Side-chain changes in a minibinder against a phage baseplate protein

The target is a phage baseplate protein, or possibly one domain of it, with the sequence: MEHRLAASGILAAWETGVMRRPLDRAMAILWAAGAHENGDPADLPIAERDRLLLSIRADAFGPTLPARTACPDCGTELEMELDVNSLCEILPPANAGDGTLRPLTSRDLAAVCGVSPDKLASALRARLSVRQVVGAEAEALDRRIAEEASAAELTIRITCSECGAHWSETLDVATHVWAEIEAAALGLLSEVSELAAAFGWSQRDILSLSPARRMIYLTHARRV

The starting binder has the sequence: PLSPVAKALWGRLYGHHGNQLPAEAEDDEVIERRRRRAPEDDSEFPKQTIDAEARRRRRRRRR

Predicted starting complex, target first:
Amino acid sequence: MEHRLAASGILAAWETGVMRRPLDRAMAILWAAGAHENGDPADLPIAERDRLLLSIRADAFGPTLPARTACPDCGTELEMELDVNSLCEILPPANAGDGTLRPLTSRDLAAVCGVSPDKLASALRARLSVRQVVGAEAEALDRRIAEEASAAELTIRITCSECGAHWSETLDVATHVWAEIEAAALGLLSEVSELAAAFGWSQRDILSLSPARRMIYLTHARRV
Amino acid sequence: PLSPVAKALWGRLYGHHGNQLPAEAEDDEVIERRRRRAPEDDSEFPKQTIDAEARRRRRRRRR
């Protein structure tokens, strides 16, 4: 089953998520790509959600994810390219567990978004534990929850080609893909506005053009 | 002291999760990301790691 974002899907995802928080934005992307057909995407384990987002991103924008940062040692503005297939391969499968913990999902993160750090462990344990536990058993479950959360984290170990520094940064797949969706959506709206002004075509007709044909017509619209 | 759960989820819930920006990001977004960086990560649990070589960013001139 392929989950895809064509031009109208990119606009739909952006419109749904632009005024919402980051967790809702990931859901907007997944929904626009059709990922709701086999269950609510909010109930996907975090690593599976991110793998699906990466797959959708690769289909929409290509398998190479460009990123930028700055070197902490020399200050140089840097760029790098990440391979989406490699990122998908290192993300863990859902933890099947031993029947004592449910997987950590976007719904669970959303539910604890107001919880102070000192109460977070008890709030998440209450959601994820199959049964009530106390004492040392509760502490053991909290460590398992933390371990699952850490296993879903993607870390880039970066080498600066200018000064040779090494450091690590977290890749937030949902935030990164959302930023790409937003840039693409704003670009599409700009293209639609320009072509509609130049040729009198409707938004629907312009969006039905292939990206290649749309670019050719943009070149024509810009001539003196 | 922070619980292991709070340490593991700090970026997602309380701080800034993810430091890299897409190539299309504006320069002021890069500056804003640096201002909101999370505390040093001292999680005791392993994360998934990929290596990347980052090179000097160059802007292409357009005429």

All structures and outcomes described here come from computational predictions of the binding interface, and none is measured.

Introducing A8M and D51Y into the starting binder loosens its predicted grip, so the start remains the incumbent, the best design so far. In the binder's helix, M8 lies against target A149 instead of A146, while Y51 in its strand leans on target R157. Binder V5 and L9 lose some hydrophobic contacts, suggesting that the larger methionine unseats the helix, although neither mutation is tested alone.

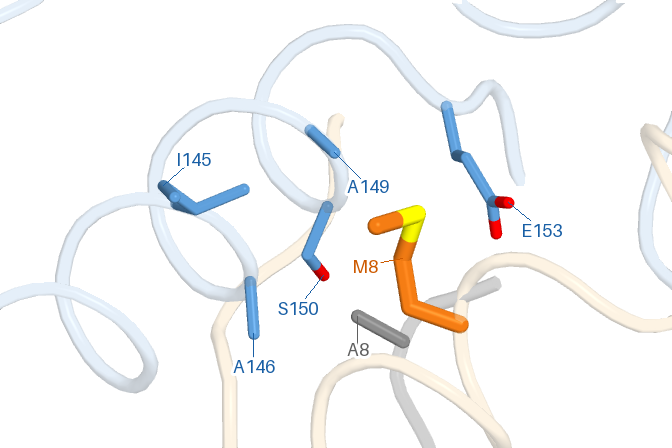
A8M near target I145, A146 and A149, with the old side chain gray, the new one orange and target residues blue. Throughout, dashed lines are the polar contacts of just the one model drawn; some don't hold up in repeat predictions, and the text doesn't count them.

The sequence containing H17V and Q20M is predicted to bind about as tightly as the incumbent and is not kept. Valine in the binder's loop cannot reproduce the histidine's hydrogen bonds to target E153 and D172, but M20 adds contact with target M80 and L171. Hydrophobic packing may offset the lost polar bonds.

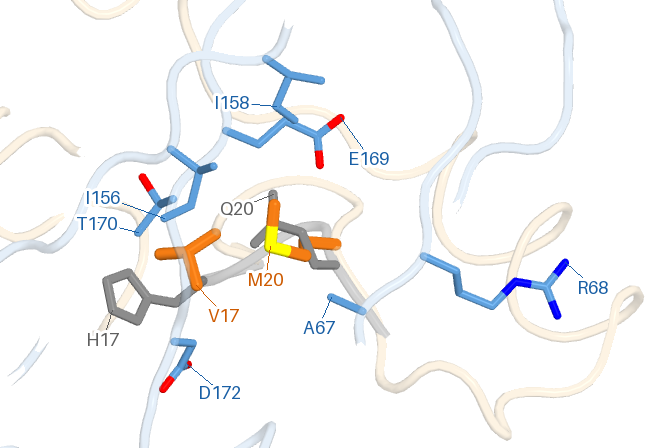
Q20M and H17V with target A67, I156, E169, T170 and D172.

Following Y14L and L21Y, the modelled complex is less stable, and both are dropped. Helix residue Y14 hydrogen-bonds to the target backbone at V115 and S116 and covers target P117 and L120, whereas leucine finds no lasting partner. Y21 adds packing against target R68, apparently too little to compensate.

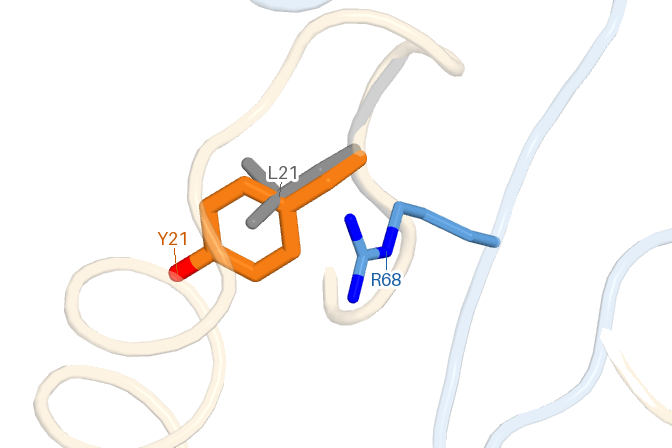
L21Y beside target R68.

With Q20G, L21I and A54V in place, the target is predicted to be engaged about as well as by the incumbent, which stays. Glycine gives up the glutamine's packing and hydrogen bonds, and I21 takes over part of that surface, reaching target A67, M80 and L171. On the strand, V54 adds packing against target M80 and I158 but loses hydrogen bonds to target T159 and S161. Gains and losses seem to cancel.

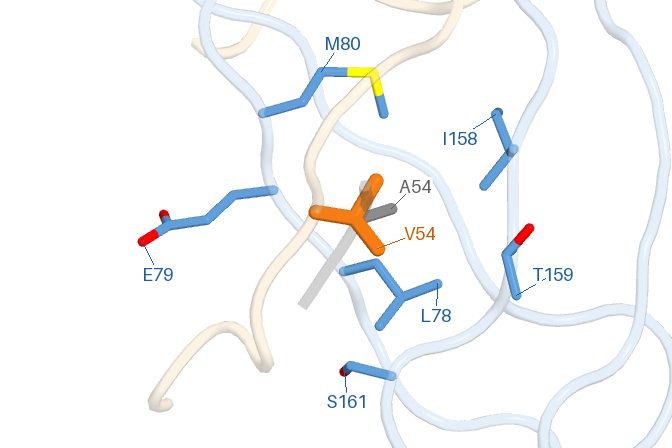
A54V with target L78, M80, I158, T159 and S161.

The P22Q, E26L and R36A mutant looks like an improvement in predicted binding and becomes the incumbent. P22 rests on target H176, A179 and E180, whereas Q22, which has the backbone NH that proline lacks, pairs with the backbone of target R68. Position 26, previously unengaged, now touches target A179 and hydrogen-bonds through its backbone to R68. Position 36 has no steady contact before or after. The loop appears to resettle, with binder L21 now against target M80 and I156, but no single mutation can be credited.

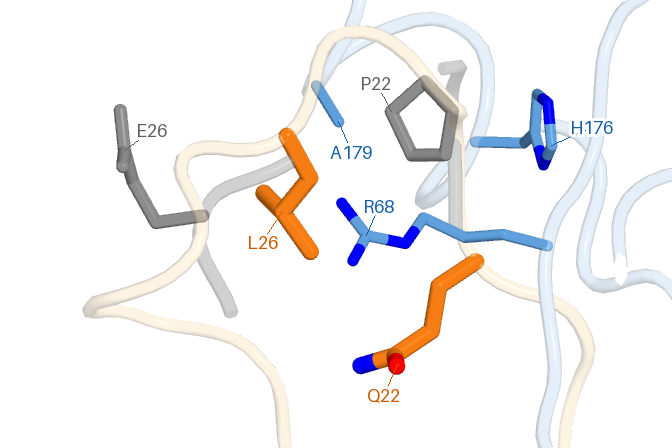
P22Q and E26L with target R68, H176 and A179, the earlier binder laid onto the variant's pose.

Assessed for binding, the D51E and R55V variant is predicted to be about as strong as the incumbent and is not adopted. E51 lies more fully against target R157 than the shorter aspartate does. V55 loses the arginine's salt bridges to target E79 and E81 but preserves backbone pairing with E79, which may be the more important interaction.

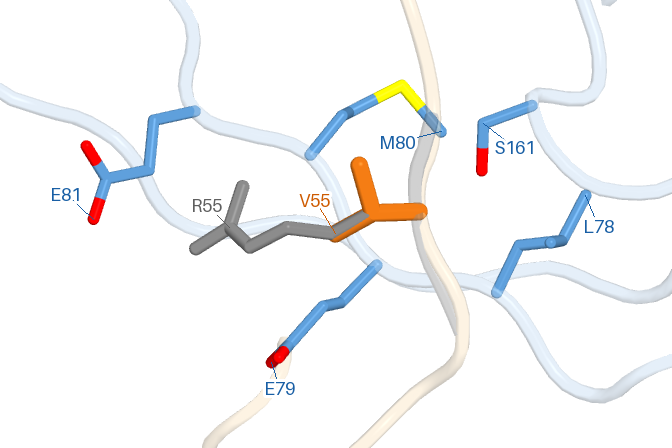
R55V with target E79, M80 and E81.

Grafting D28K, S43T and R55M onto the incumbent loosens its modelled grip, and none is retained. K28 replaces a salt bridge to target R68 with a like charge, while position 43 only grazes target S150 either way. M55 loses the same salt bridges as V55 in the preceding variant, so suspicion falls on the charge reversal in the loop.

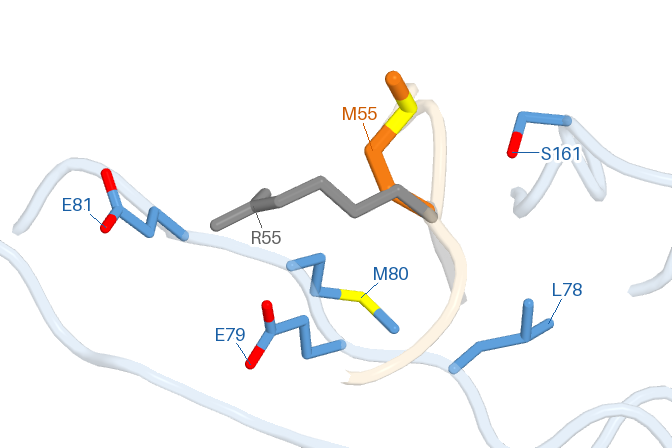
R55M with target L78, E79 and E81.

The sequence containing R33Y, R37V and R56V binds with roughly unchanged computed tightness, leaving the incumbent in place. Loop positions 33 and 37 give up salt bridges to target E77 and D73, respectively, and find no steady substitutes. V56 still rests on target T76 and E162. These loop salt bridges appear dispensable, perhaps because water competes for them.

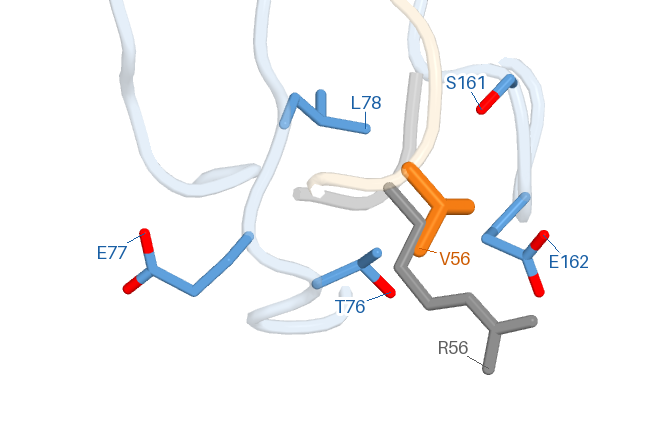
R56V with target T76, S161 and E162.

Following T49M and A54K, the predicted complex is far less stable, and the variant is discarded. In the incumbent, T49 touches target R157, and A54 sits against target L78 and M80 while its backbone pairs with T159 and S161. A long, charged lysine could disrupt this hydrophobic site, but the variant cannot be placed reliably on the target, so the explanation is tentative.

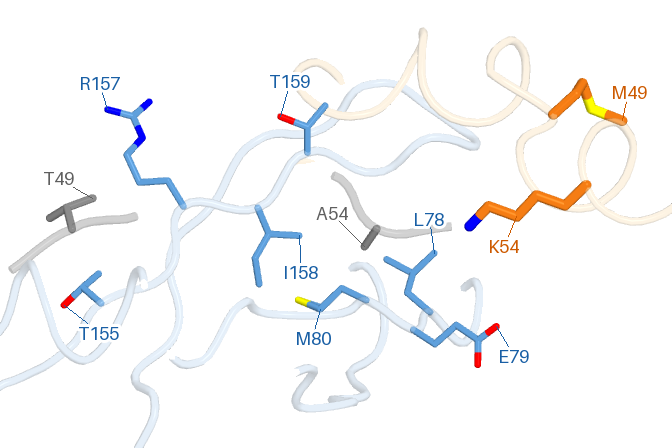
A54K and T49M with target L78, M80, R157 and T159, the variant laid onto the earlier design's pose.

With S3P and L26Y in place, predicted engagement is worse than for the incumbent, which is retained. P3, just ahead of the helix, gains packing against target D118 and A121, while binder V5 and A8 lose contact with target D142 and A146, respectively. Y26 still meets target A179 but loses its backbone hydrogen bond to target R68. Either disturbance could be responsible.

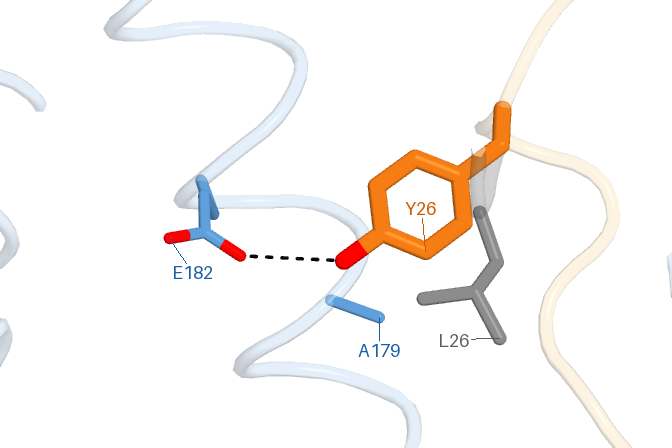
L26Y with target A179 and E182.

The Y14F and K47Q mutant looks like a step backward in predicted binding and is set aside. F14 packs against target P117 and L120 but, lacking the hydroxyl, loses the hydrogen bond to the backbone of target V115. In the loop, Q47 exchanges a salt bridge with target E153 for a hydrogen bond to target T155. Both polar losses may contribute.

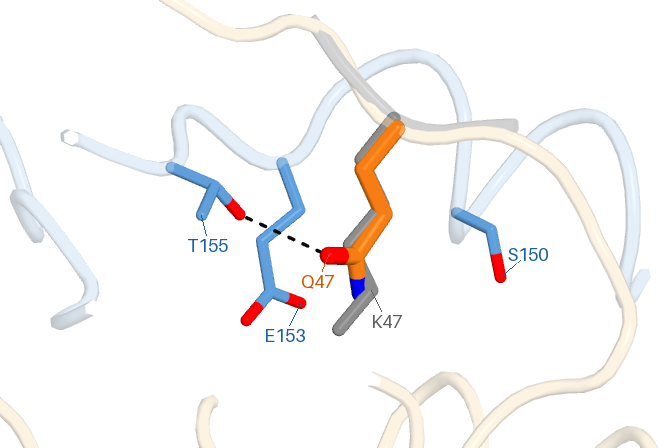
K47Q with target S150, E153 and T155.

The L21F, A23T and F45L variant is expected to bind less strongly than the incumbent and is not carried forward. F21 reaches target I158 and L171 but loses backbone pairing with target T170, as does binder N19. T23 adds contacts with target R68 and E180, and L45 trades target R143 for S150. The bulky ring at position 21 may displace the loop backbone, though removing the ring at 45 could also matter.

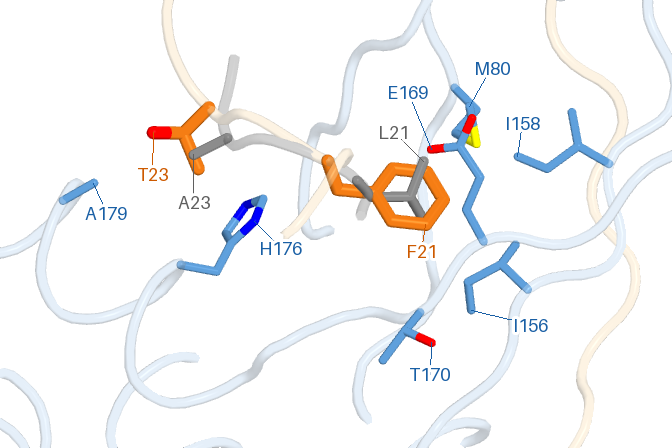
L21F and A23T with target M80, I156, I158, T170 and H176.

Grafting I31V and R33Y onto the incumbent improves its predicted grip, and this variant becomes the incumbent. V31 keeps the isoleucine's contact with target R68. Y33 replaces a salt bridge to target E77 with a hydrogen bond to R68 and packing across target T69, A70 and E77. The same tyrosine finds no steady partner when combined with R37V and R56V, so its fit may depend on the smaller V31 or on retaining R37.

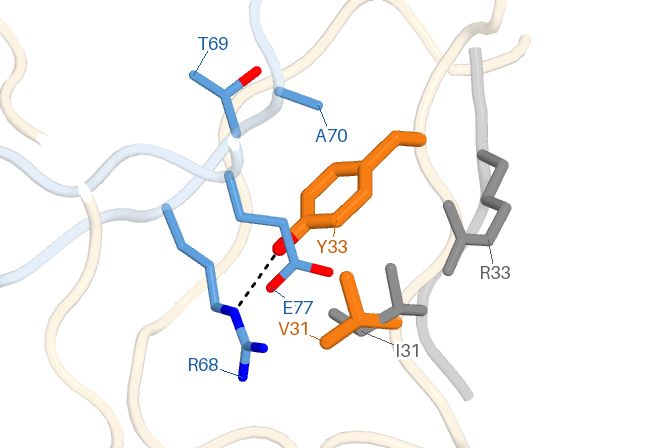
R33Y and I31V with target R68, T69, A70 and E77.

The sequence containing E53T and R56P is predicted to bind more loosely and is dropped. Position 53 only brushes the target with either side chain. P56 keeps contact with target T76 and E162 but loses the salt bridge to the latter, and binder Y33 loses its hydrogen bond to target R68. Since valine at 56 is tolerated in an earlier variant, proline's poor fit to a strand is a plausible cause.

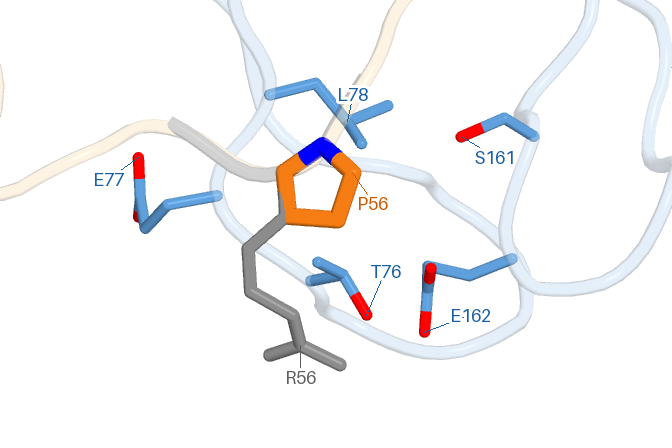
R56P with target T76, E77 and E162.

Following Q20T, E53T and R57Y, the modelled complex is less stable, and the incumbent stands. T20 still touches target T170, and T53 remains peripheral. Y57 keeps the arginine's contacts while removing a like charge near target R68. These local contacts do not explain the result, although binder H16 and E24 lose hydrogen bonds elsewhere.

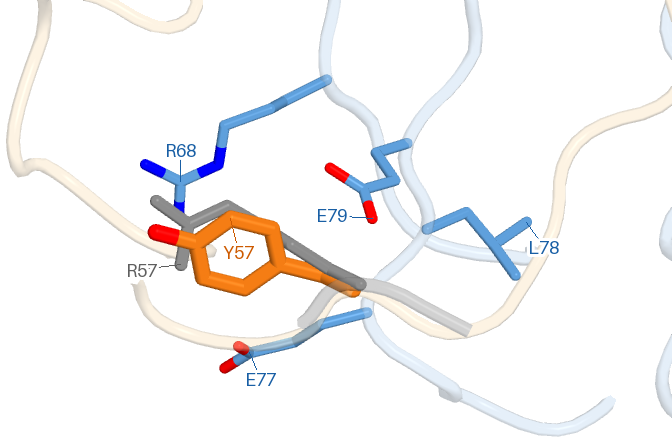
R57Y with target R68, E77, L78 and E79.

With Q22R and A52H in place, the target is predicted to be engaged less well than by the incumbent, so neither is kept. Both positions preserve their backbone pairing, and H52 adds packing against target M80 and L82 and a hydrogen bond to the backbone of target E81. However, R22 brings a positive charge close to target R68, and repulsion there, or crowding by the histidine, may outweigh the gains.

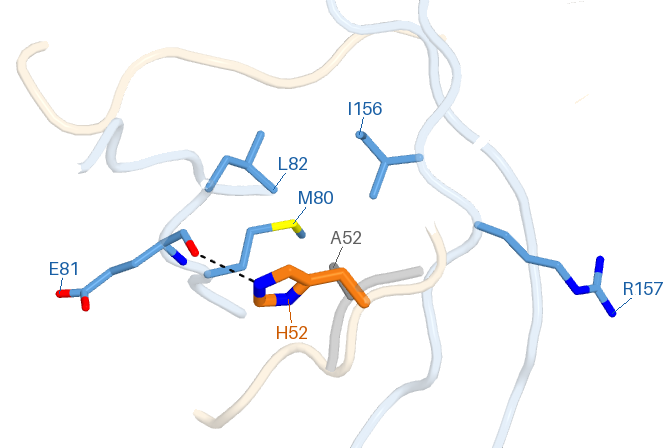
A52H with target M80, E81, L82 and R157.

The best design overall carries P22Q, E26L, I31V, R33Y and R36A, and is predicted to bind far better than the start, with a confidently modelled interface. Its sequence is: PLSPVAKALWGRLYGHHGNQLQAEALDDEVVEYRRARAPEDDSEFPKQTIDAEARRRRRRRRR

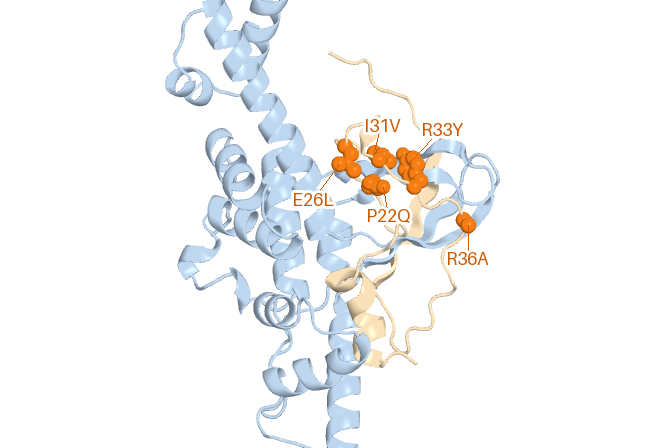
The whole final complex, with the target pale blue, the binder pale orange and side chains that differ from the start as orange spheres.

The predictions favor a binder that holds this target with a helix, a strand and the long loop between them, although every preference is inferred from combined mutations. The helix presents hydrophobic V5, L9 and L13 to the patch around target L109 and L120, and appears to prefer a small residue at 8 and tyrosine at 14. The strand pairs its backbone with the target through Q48, I50, A52, A54 and R55. Small side chains suit positions 52 and 54, whereas 55 and 56 tolerate valine.

In the loop, the favored arrangement has an aliphatic residue at 21, leucine at 26, F45 against target R143 and K47 beside target E153. Binder Q22, D28, V31 and Y33 surround target R68 with backbone pairing, an opposite charge and close packing. The predictions argue against adding positive charge near target R68, placing lysine at 54 or proline in the strand, and enlarging side chains at the expense of backbone hydrogen bonds.